Tuning an antibody against a GntR-type protein

The target is an HTH gntR-type domain-containing protein from Pseudomonadota, possibly just one domain of it. The binder is an antibody Fv, with VH and VL each numbered sequentially.

Target sequence: MADDKTSEPMGPATASERVYREIKRLLMEEYWPRGTHLHPGKIAEMLSITKSSTAVREALYRLLGEGMVAHMEGRGFYVP

Starting antibody: VH: EVQLVESGGGLVQPGGSLRLSCAASGFNILVFIMHWVRQAPGKGLEWVASINLLDDSTYYADSVKGRFTISADTSKNTAYLQMNSLRAEDTAVYYCARFTPLKSREGDAYWGQGTLVTVSS VL: DIQMTQSPSSLSASVGDRVTITCRASQSISNYLAWYQQKPGKAPKLLIYSASKLQSGVPSRFSGSRSGTDFTLTISSLQPEDFATYYCQQTYDSIILTFGQGTKVEIK

Folding the sequences together gives this model.
Amino acid sequence: MADDKTSEPMGPATASERVYREIKRLLMEEYWPRGTHLHPGKIAEMLSITKSSTAVREALYRLLGEGMVAHMEGRGFYVP
Amino acid sequence: EVQLVESGGGLVQPGGSLRLSCAASGFNILVFIMHWVRQAPGKGLEWVASINLLDDSTYYADSVKGRFTISADTSKNTAYLQMNSLRAEDTAVYYCARFTPLKSREGDAYWGQGTLVTVSS
Amino acid sequence: DIQMTQSPSSLSASVGDRVTITCRASQSISNYLAWYQQKPGKAPKLLIYSASKLQSGVPSRFSGSRSGTDFTLTISSLQPEDFATYYCQQTYDSIILTFGQGTKVEIK
Repeated sequence: MADDKTSEPMGPATASERVYREIKRLLMEEYWPRGTHLHPGKIAEMLSITKSSTAVREALYRLLGEGMVAHMEGRGFYVP
Repeated sequence: EVQLVESGGGLVQPGGSLRLSCAASGFNILVFIMHWVRQAPGKGLEWVASINLLDDSTYYADSVKGRFTISADTSKNTAYLQMNSLRAEDTAVYYCARFTPLKSREGDAYWGQGTLVTVSS
Repeated sequence: DIQMTQSPSSLSASVGDRVTITCRASQSISNYLAWYQQKPGKAPKLLIYSASKLQSGVPSRFSGSRSGTDFTLTISSLQPEDFATYYCQQTYDSIILTFGQGTKVEIK
């Protein structure tokens, strides 16, 4: 039986998940060289999925927990 | 439709300067690493410079370091190559280029039509 | 930096010939190699990416292969529109682009 999802809300959590998938894809493709600063505001503008740097930051923290990005005090997120 | 259009080429004396422009449409250059590649008449392709627009880091071939500056204005979706202290060996068609990561399953490479720079005394 | 050594620098061939062009990388670059075709006055056109994958819209007579750091572009049956200059490009480094010297394929 097909799953009906027409009544589910579309909100920031959905945007954060889409942002996470896109950033992860680019990281897996090794698009950005190691050391690239992953500026949340520029990434939000780049992906045009959301204007919220908060949603991007949430995705980056998730990727940090997965070991896909690094974080350093004063530098922020970057490609390991 | 992705397009790259170079402009600003021309005839210049040795020691002179030119600024090349690469106007992008169909995509936001912020997303990508932008490149300049040149080709001297009858010769092969030579990488000149790259800019990573995510963190504004810049990279240059040894032959142009200290003389050329790559930059961009994201509000105009345009990359630039400032060429100073030009030499006869800088004579070439200059291309701007953008590549999707060729490690991926997508094979996209976008080049402009090129702009001719002639450095002649 | 990664250097690409391409050979031959030129060749003469007839329509219908099998043409083989090689590039050697100065270090391992995995499958991260592209092949381009360039005609006079035009920008390079992508033929092959990831060493062996055919770009959309490119005829199947073009193929690419890898053995270690040696890469080969093959045109199985040369057509009149294939007379051009061909370049390999390593795509391992997304910043510093390195091209082979080029191979000019001329009419015999």

The site runs from a helix bearing L26, M28 and E29, through a loop spanning E30 to H39, to a helix bearing K42, I43, E45 and M46. Antibody residues are always marked VH or VL, and unmarked residues belong to the target.

All structures and binding labels here come from computation, with nothing measured. Each design is compared with the parent, the best design so far, and its swaps are kept only if it becomes the new parent.

The first design is VH L53P/D55S, in CDR-H2. The backbone of VH L53 hydrogen-bonds to K42, while VH D55 rests against T36 and H37 and hydrogen-bonds to the H37 backbone. Might this variant be expected to bind more poorly?

Prediction: Yes, far more poorly. The model cannot place the antibody reliably, so the new contacts are unknown. Proline may distort the loop, and serine may be too short to replace aspartate, but the pair cannot tell us which matters.

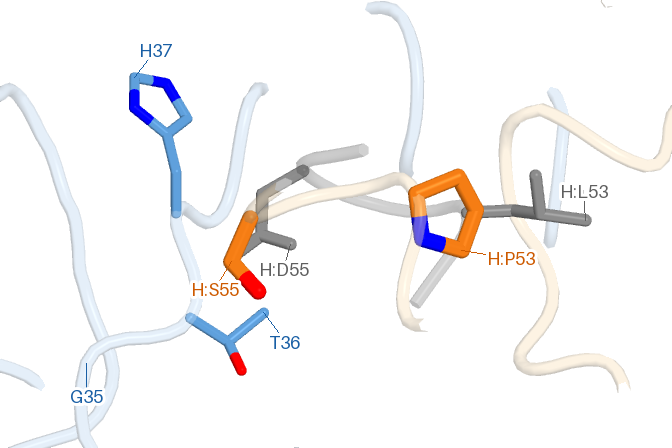
VH L53P/D55S near target G35, T36 and H37, with old side chains gray, new ones orange and target residues blue. The close-ups each come from a single predicted structure, whose polar contacts are dashed; only those that persist from model to model count as bonds in the text.

Next comes VH I33R/L54Y. VH I33, in CDR-H1, lies against Y31 and bonds to it through its own backbone. VH L54 nestles among W32, T36, K42 and I43, with a backbone hydrogen bond to K42. Do these swaps do anything to predicted binding?

Prediction: Yes, they weaken it greatly, and no dependable complex emerges. Both put larger, more polar side chains into close-fitting positions, so either could be responsible.

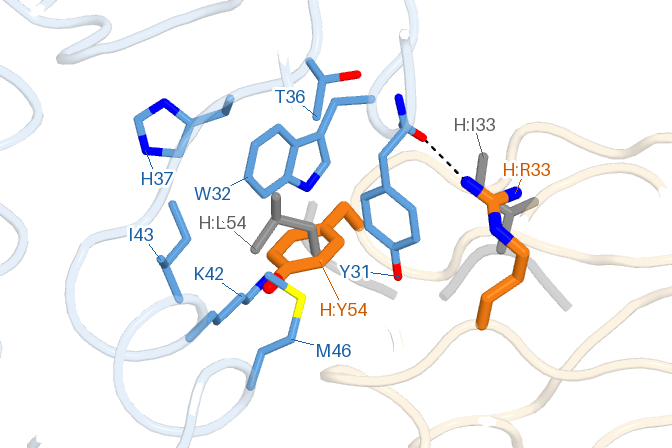
VH I33R/L54Y with target Y31, W32, T36, K42 and I43.

In VH L30F/S104P, the CDR-H1 leucine leans on K42 and E45, and the CDR-H3 serine only grazes E29. Is the expected effect on affinity enhancing, neutral or detrimental?

Prediction: Roughly neutral, so the parent stays. VH F30 sits against E45 and M46, and VH P104 has no lasting contact. VH N28 gains contact with M46, and backbone hydrogen bonds form from VH V31 to W32 and from VH L102 to E29, while the one from VH L54 to K42 disappears. Gains and losses may cancel.

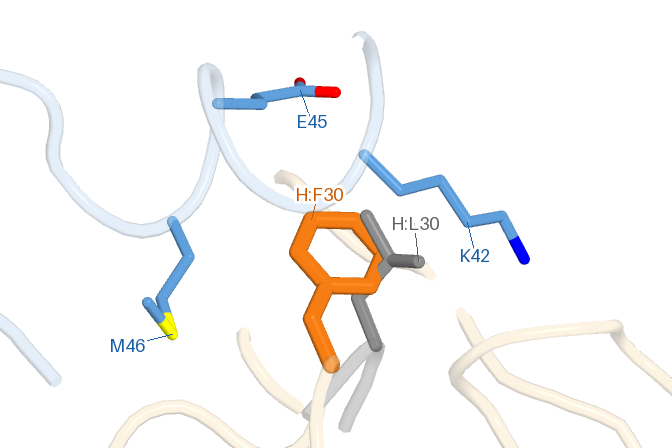
VH L30F with target K42, E45 and M46.

VH S104A/VL Y92L changes that same serine beside E29, along with a CDR-L3 tyrosine that has no regular contact with the target. How would this change the modelled engagement?

Prediction: It strengthens engagement, and this design becomes the parent. VH A104 still just brushes E29, and VL L92 stays off the target. The contacts do not explain the gain, and neither swap can claim it alone.

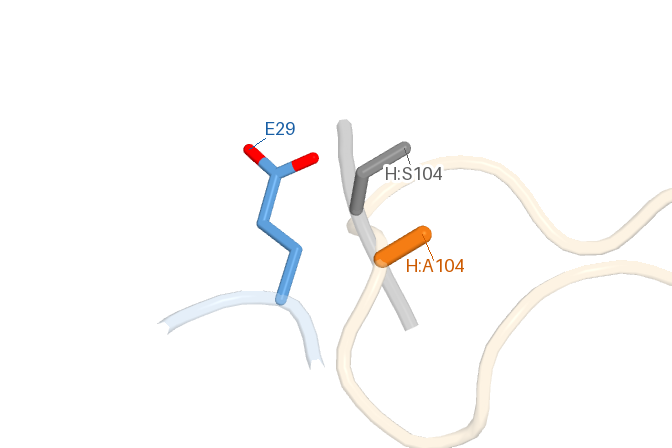
VH S104A beside target E29.

In this parent, VH L30 lies against E45 and M46. Does VH L30G, which removes its side chain, favour or disfavour predicted binding?

Prediction: It disfavours binding. VH G30 keeps only a faint contact with M46. CDR-H1 also shifts its hold on Y31, with VH V31 letting go and VH I33 regaining its starting contacts. Position 30 probably needs enough nonpolar bulk to cover the helix, which leucine and phenylalanine both offer.

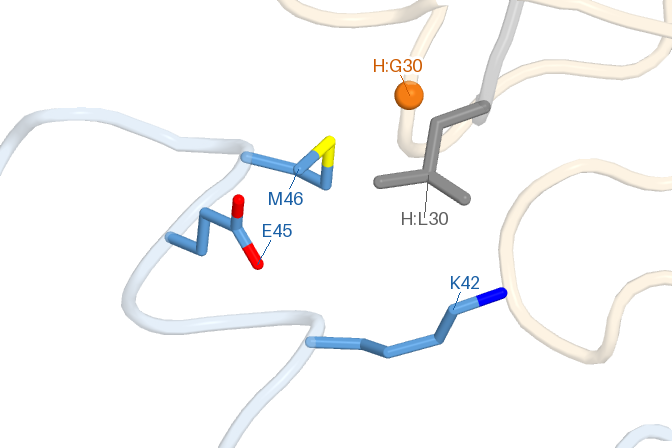
VH L30G with target K42, E45 and M46.

VH D55L replaces the aspartate that meets T36 and H37 and bonds to the H37 backbone. Might we expect poorer binding from a nonpolar side chain of similar size?

Prediction: Yes, much poorer, with no trustworthy placement on the target. This swap stands alone, so position 55 accounts for the drop. Leucine cannot accept a hydrogen bond with its side chain, and it may leave a target backbone group covered but unpaired. The earlier serine, though polar, may not reach that group.

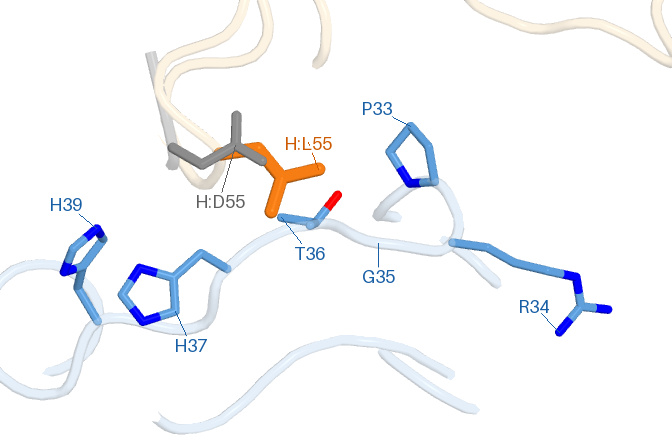
VH D55L laid onto the parent's pose, near target P33 through H37 and H39.

VH L102, in CDR-H3, makes only light contact with E29 and E30. Does VH L102Y do anything to predicted binding?

Prediction: Yes, it weakens it. The tyrosine finds no stable partner. The hold on Y31 again passes from VH V31 to VH I33, which leaves P33, and VL S94 regains a hydrogen bond to the Y31 backbone. The large ring may unsettle the loop, though the contacts give no clear cause.

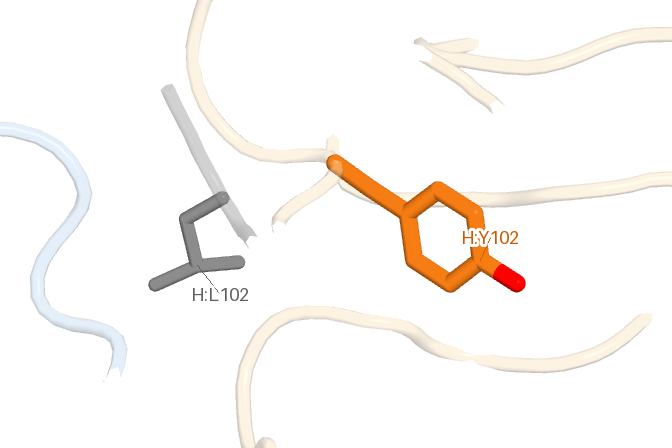
VH L102Y with the parent laid onto the new pose and no target residue close enough to draw.

Now take VH N28S/K103Q. VH N28 skims M46, while VH K103 lies along E29 and E30 and forms a salt bridge with E30. Should the effect on affinity be enhancing, neutral or detrimental in the model?

Prediction: Detrimental. VH S28 loses touch with the target, and VH Q103 retains only E29. CDR-H1 shifts as before, with VH V31 now against W32. Uncharged glutamine cannot form the salt bridge, which is the likelier cost, although neither swap is tried alone.

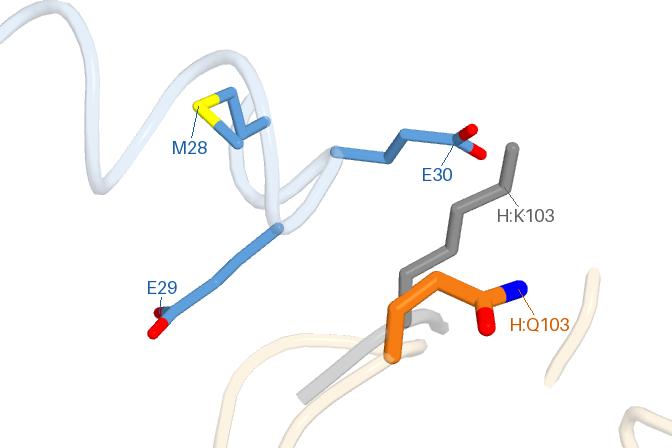
VH K103Q with target M28, E29 and E30.

VH A104 has just a glancing contact with E29. How would the much larger side chain of VH A104Y be expected to change engagement?

Prediction: It weakens engagement. The tyrosine does settle against E29, but VH K103 loses its packing against E30, VH R105 comes close to the like-charged R25, and the CDR-H1 shift recurs. One added contact seems to come at the expense of its neighbours.

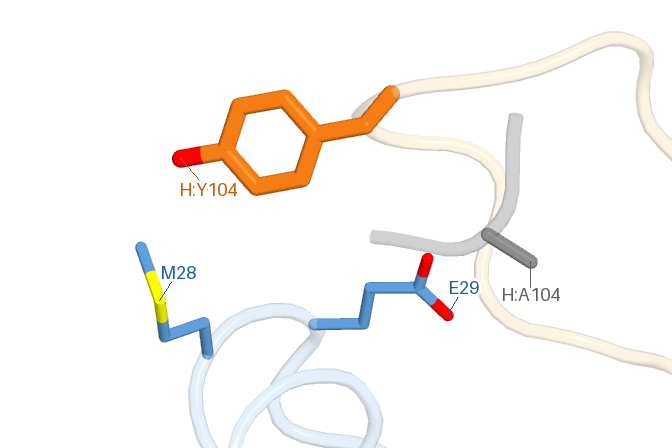
VH A104Y with target M28 and E29, the parent laid onto the new pose.

In VH V31I/D55M, the valine touches Y31 and M46 and makes a backbone hydrogen bond to W32. The aspartate holds T36 and H37 as before. Does the pair favour or disfavour modelled binding?

Prediction: It strongly disfavours binding, and the antibody's position becomes uncertain. Methionine, like leucine, is a poor substitute for a carboxylate as a hydrogen-bond partner. That could account for the result, leaving VH V31I unjudged.

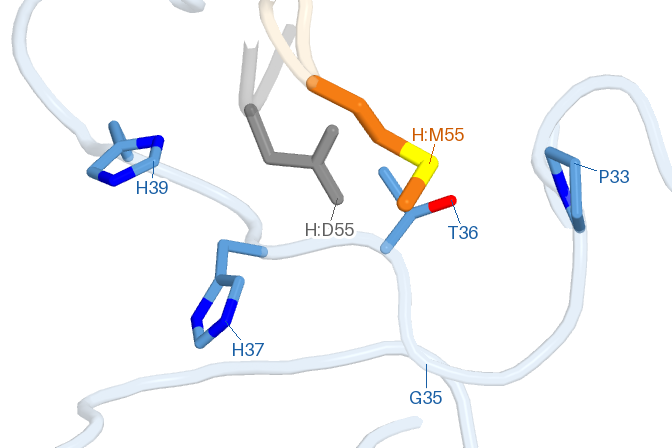
VH D55M near target P33, G35, T36, H37 and H39.

VH L54 now sits among W32, T36, L38 and K42. Might VH L54D, which brings a negative charge near that lysine, be expected to bind more poorly?

Prediction: Yes, far more poorly, and the model gives no reliable arrangement. The pocket is largely nonpolar, so burying a carboxylate probably costs more than any attraction to K42 returns. Tyrosine, tried earlier with another swap, may simply have been too large.

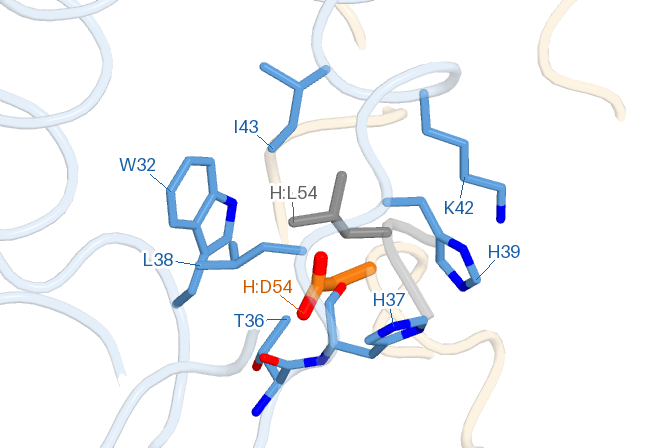
VH L54D laid onto the parent's pose, among target W32, T36, L38, K42 and I43.

VH E106, in CDR-H3, has no consistent contact with the target. Does reversing its charge with VH E106K do anything to predicted binding?

Prediction: Yes, it strengthens it, giving a new parent. The lysine makes no consistent contact either, so direct interactions do not explain the gain. CDR-H3 faces the acidic E29 and E30, and a more positive loop may be drawn to them from a distance.

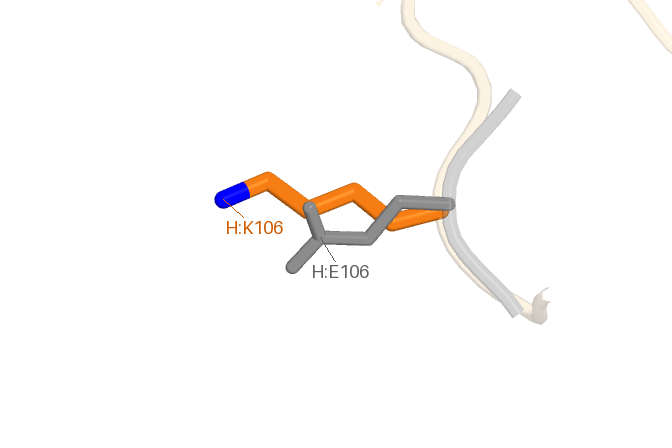
VH E106K, with no target residue close enough to draw.

VH L30G is tried again in this parent, where the leucine still covers E45 and M46. Is its expected effect on affinity enhancing, neutral or detrimental here?

Prediction: Strongly detrimental, more so than before. The glycine only brushes K42 and M46. CDR-H1 makes its familiar shift, and VH L54 picks up L38 without making up the loss. Seeing this in two backgrounds supports the need for a substantial side chain here.

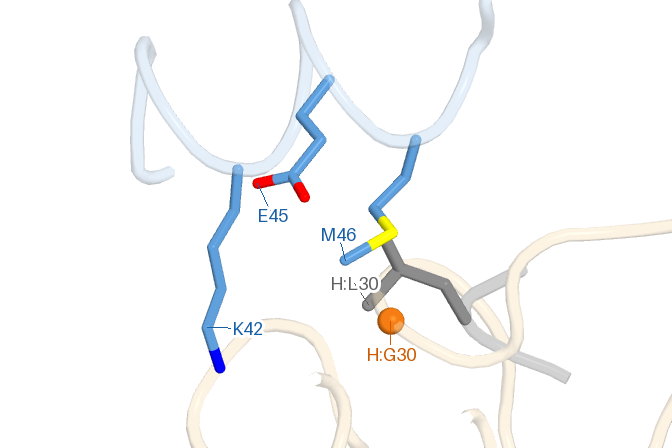
VH L30G in the newer parent, with target K42, E45 and M46.

VH A104P replaces the alanine that grazes E29. How would it change the computed engagement?

Prediction: It weakens engagement. The proline does not stay in touch with the target, and neighbouring VH K103 loses a backbone-to-backbone hydrogen bond with E29. Proline may bend the loop away from that bond. It appeared earlier in a neutral design, but a different parent and the accompanying VH L30F could have masked its cost.

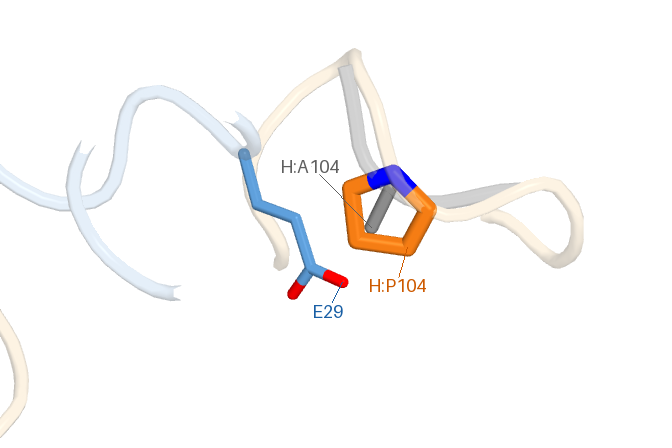
VH A104P beside target E29.

In VH L53A/L102P, the first leucine bonds to K42 through its backbone, and the second now rests against E30. Does the pair favour or disfavour predicted binding?

Prediction: It favours binding, and this design becomes the parent. VH A53 keeps the K42 bond and VH P102 keeps the E30 contact, so the contacts reveal no cause. A backbone bond needs no long side chain, and a compact proline may steady CDR-H3 where bulky tyrosine did not. The credit cannot be divided between them.

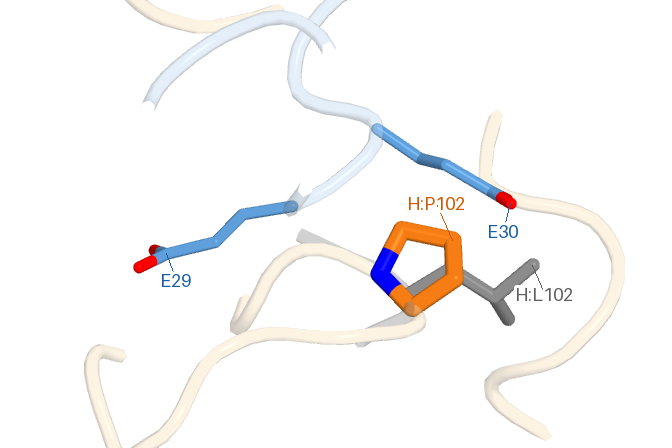
VH L102P with target E29 and E30.

VH F32N/D55Y changes a CDR-H1 phenylalanine that lies against Y31, along with the aspartate at T36 and H37. Might this variant be expected to bind more poorly?

Prediction: Yes, much more poorly, with no credible bound structure. Asparagine gives up an aromatic surface, and tyrosine is probably too bulky to reproduce the aspartate's bond. Either could contribute, though every design that replaces VH D55 fares this way.

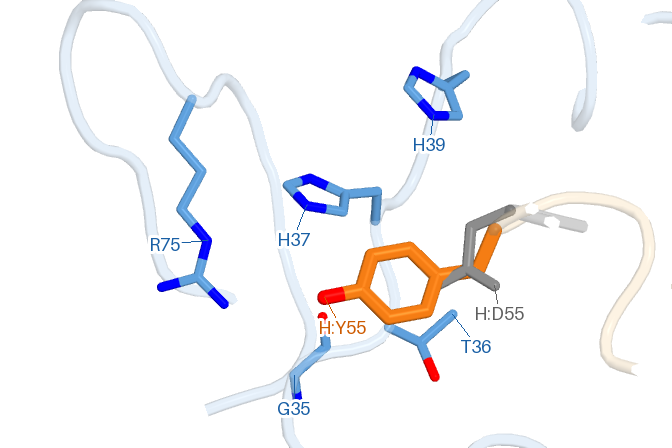
VH D55Y laid onto the parent's pose, near target G35, T36, H37, H39 and R75.

The best design overall carries VH L53A/L102P/S104A/E106K and VL Y92L. It is predicted to bind far better than the starting antibody, and its interface is modelled with confidence.

Final antibody: VH: EVQLVESGGGLVQPGGSLRLSCAASGFNILVFIMHWVRQAPGKGLEWVASINALDDSTYYADSVKGRFTISADTSKNTAYLQMNSLRAEDTAVYYCARFTPPKARKGDAYWGQGTLVTVSS VL: DIQMTQSPSSLSASVGDRVTITCRASQSISNYLAWYQQKPGKAPKLLIYSASKLQSGVPSRFSGSRSGTDFTLTISSLQPEDFATYYCQQTLDSIILTFGQGTKVEIK

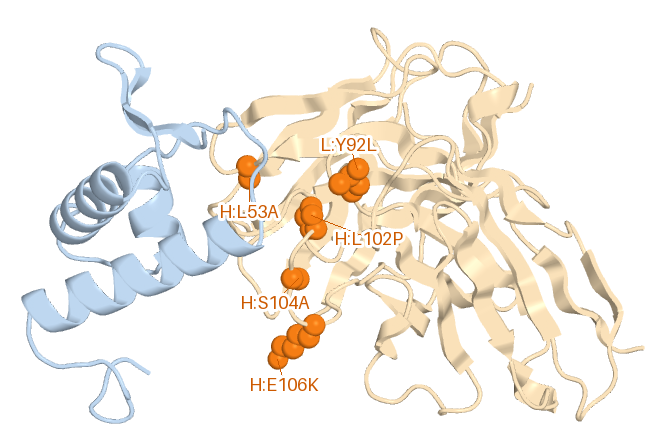
The whole final complex, with the target pale blue, the antibody pale orange and side chains that differ from the start as orange spheres.

What does this target want from a binder? The predictions most clearly favour aspartate at VH 55 to bond with the H37 backbone, leucine at VH 54 to fit among W32, T36 and K42, and a sizeable nonpolar residue at VH 30 to cover E45 and M46. With less certainty, they favour lysine at VH 103 to pair with E30.

Around these, the final model has VH V31, F32 and P101 against the target's Y31, and VH I33 and VL I95 against P33. VH N52 hydrogen-bonds to T36, framework residue VH T74 hydrogen-bonds to E45, and VH D56 forms a salt bridge with K42. These contacts are not tested one at a time.

The predicted gains come from positions with little side-chain contact. Lysine at VH 106 helps by itself, while alanine at VH 53 and 104, proline at VH 102 and leucine at VL 92 are supported only as members of pairs. The predictions argue against replacing VH D55, burying a negative charge at VH 54, stripping VH 30 to glycine, adding tyrosine at VH 102 or 104, and placing proline at VH 104.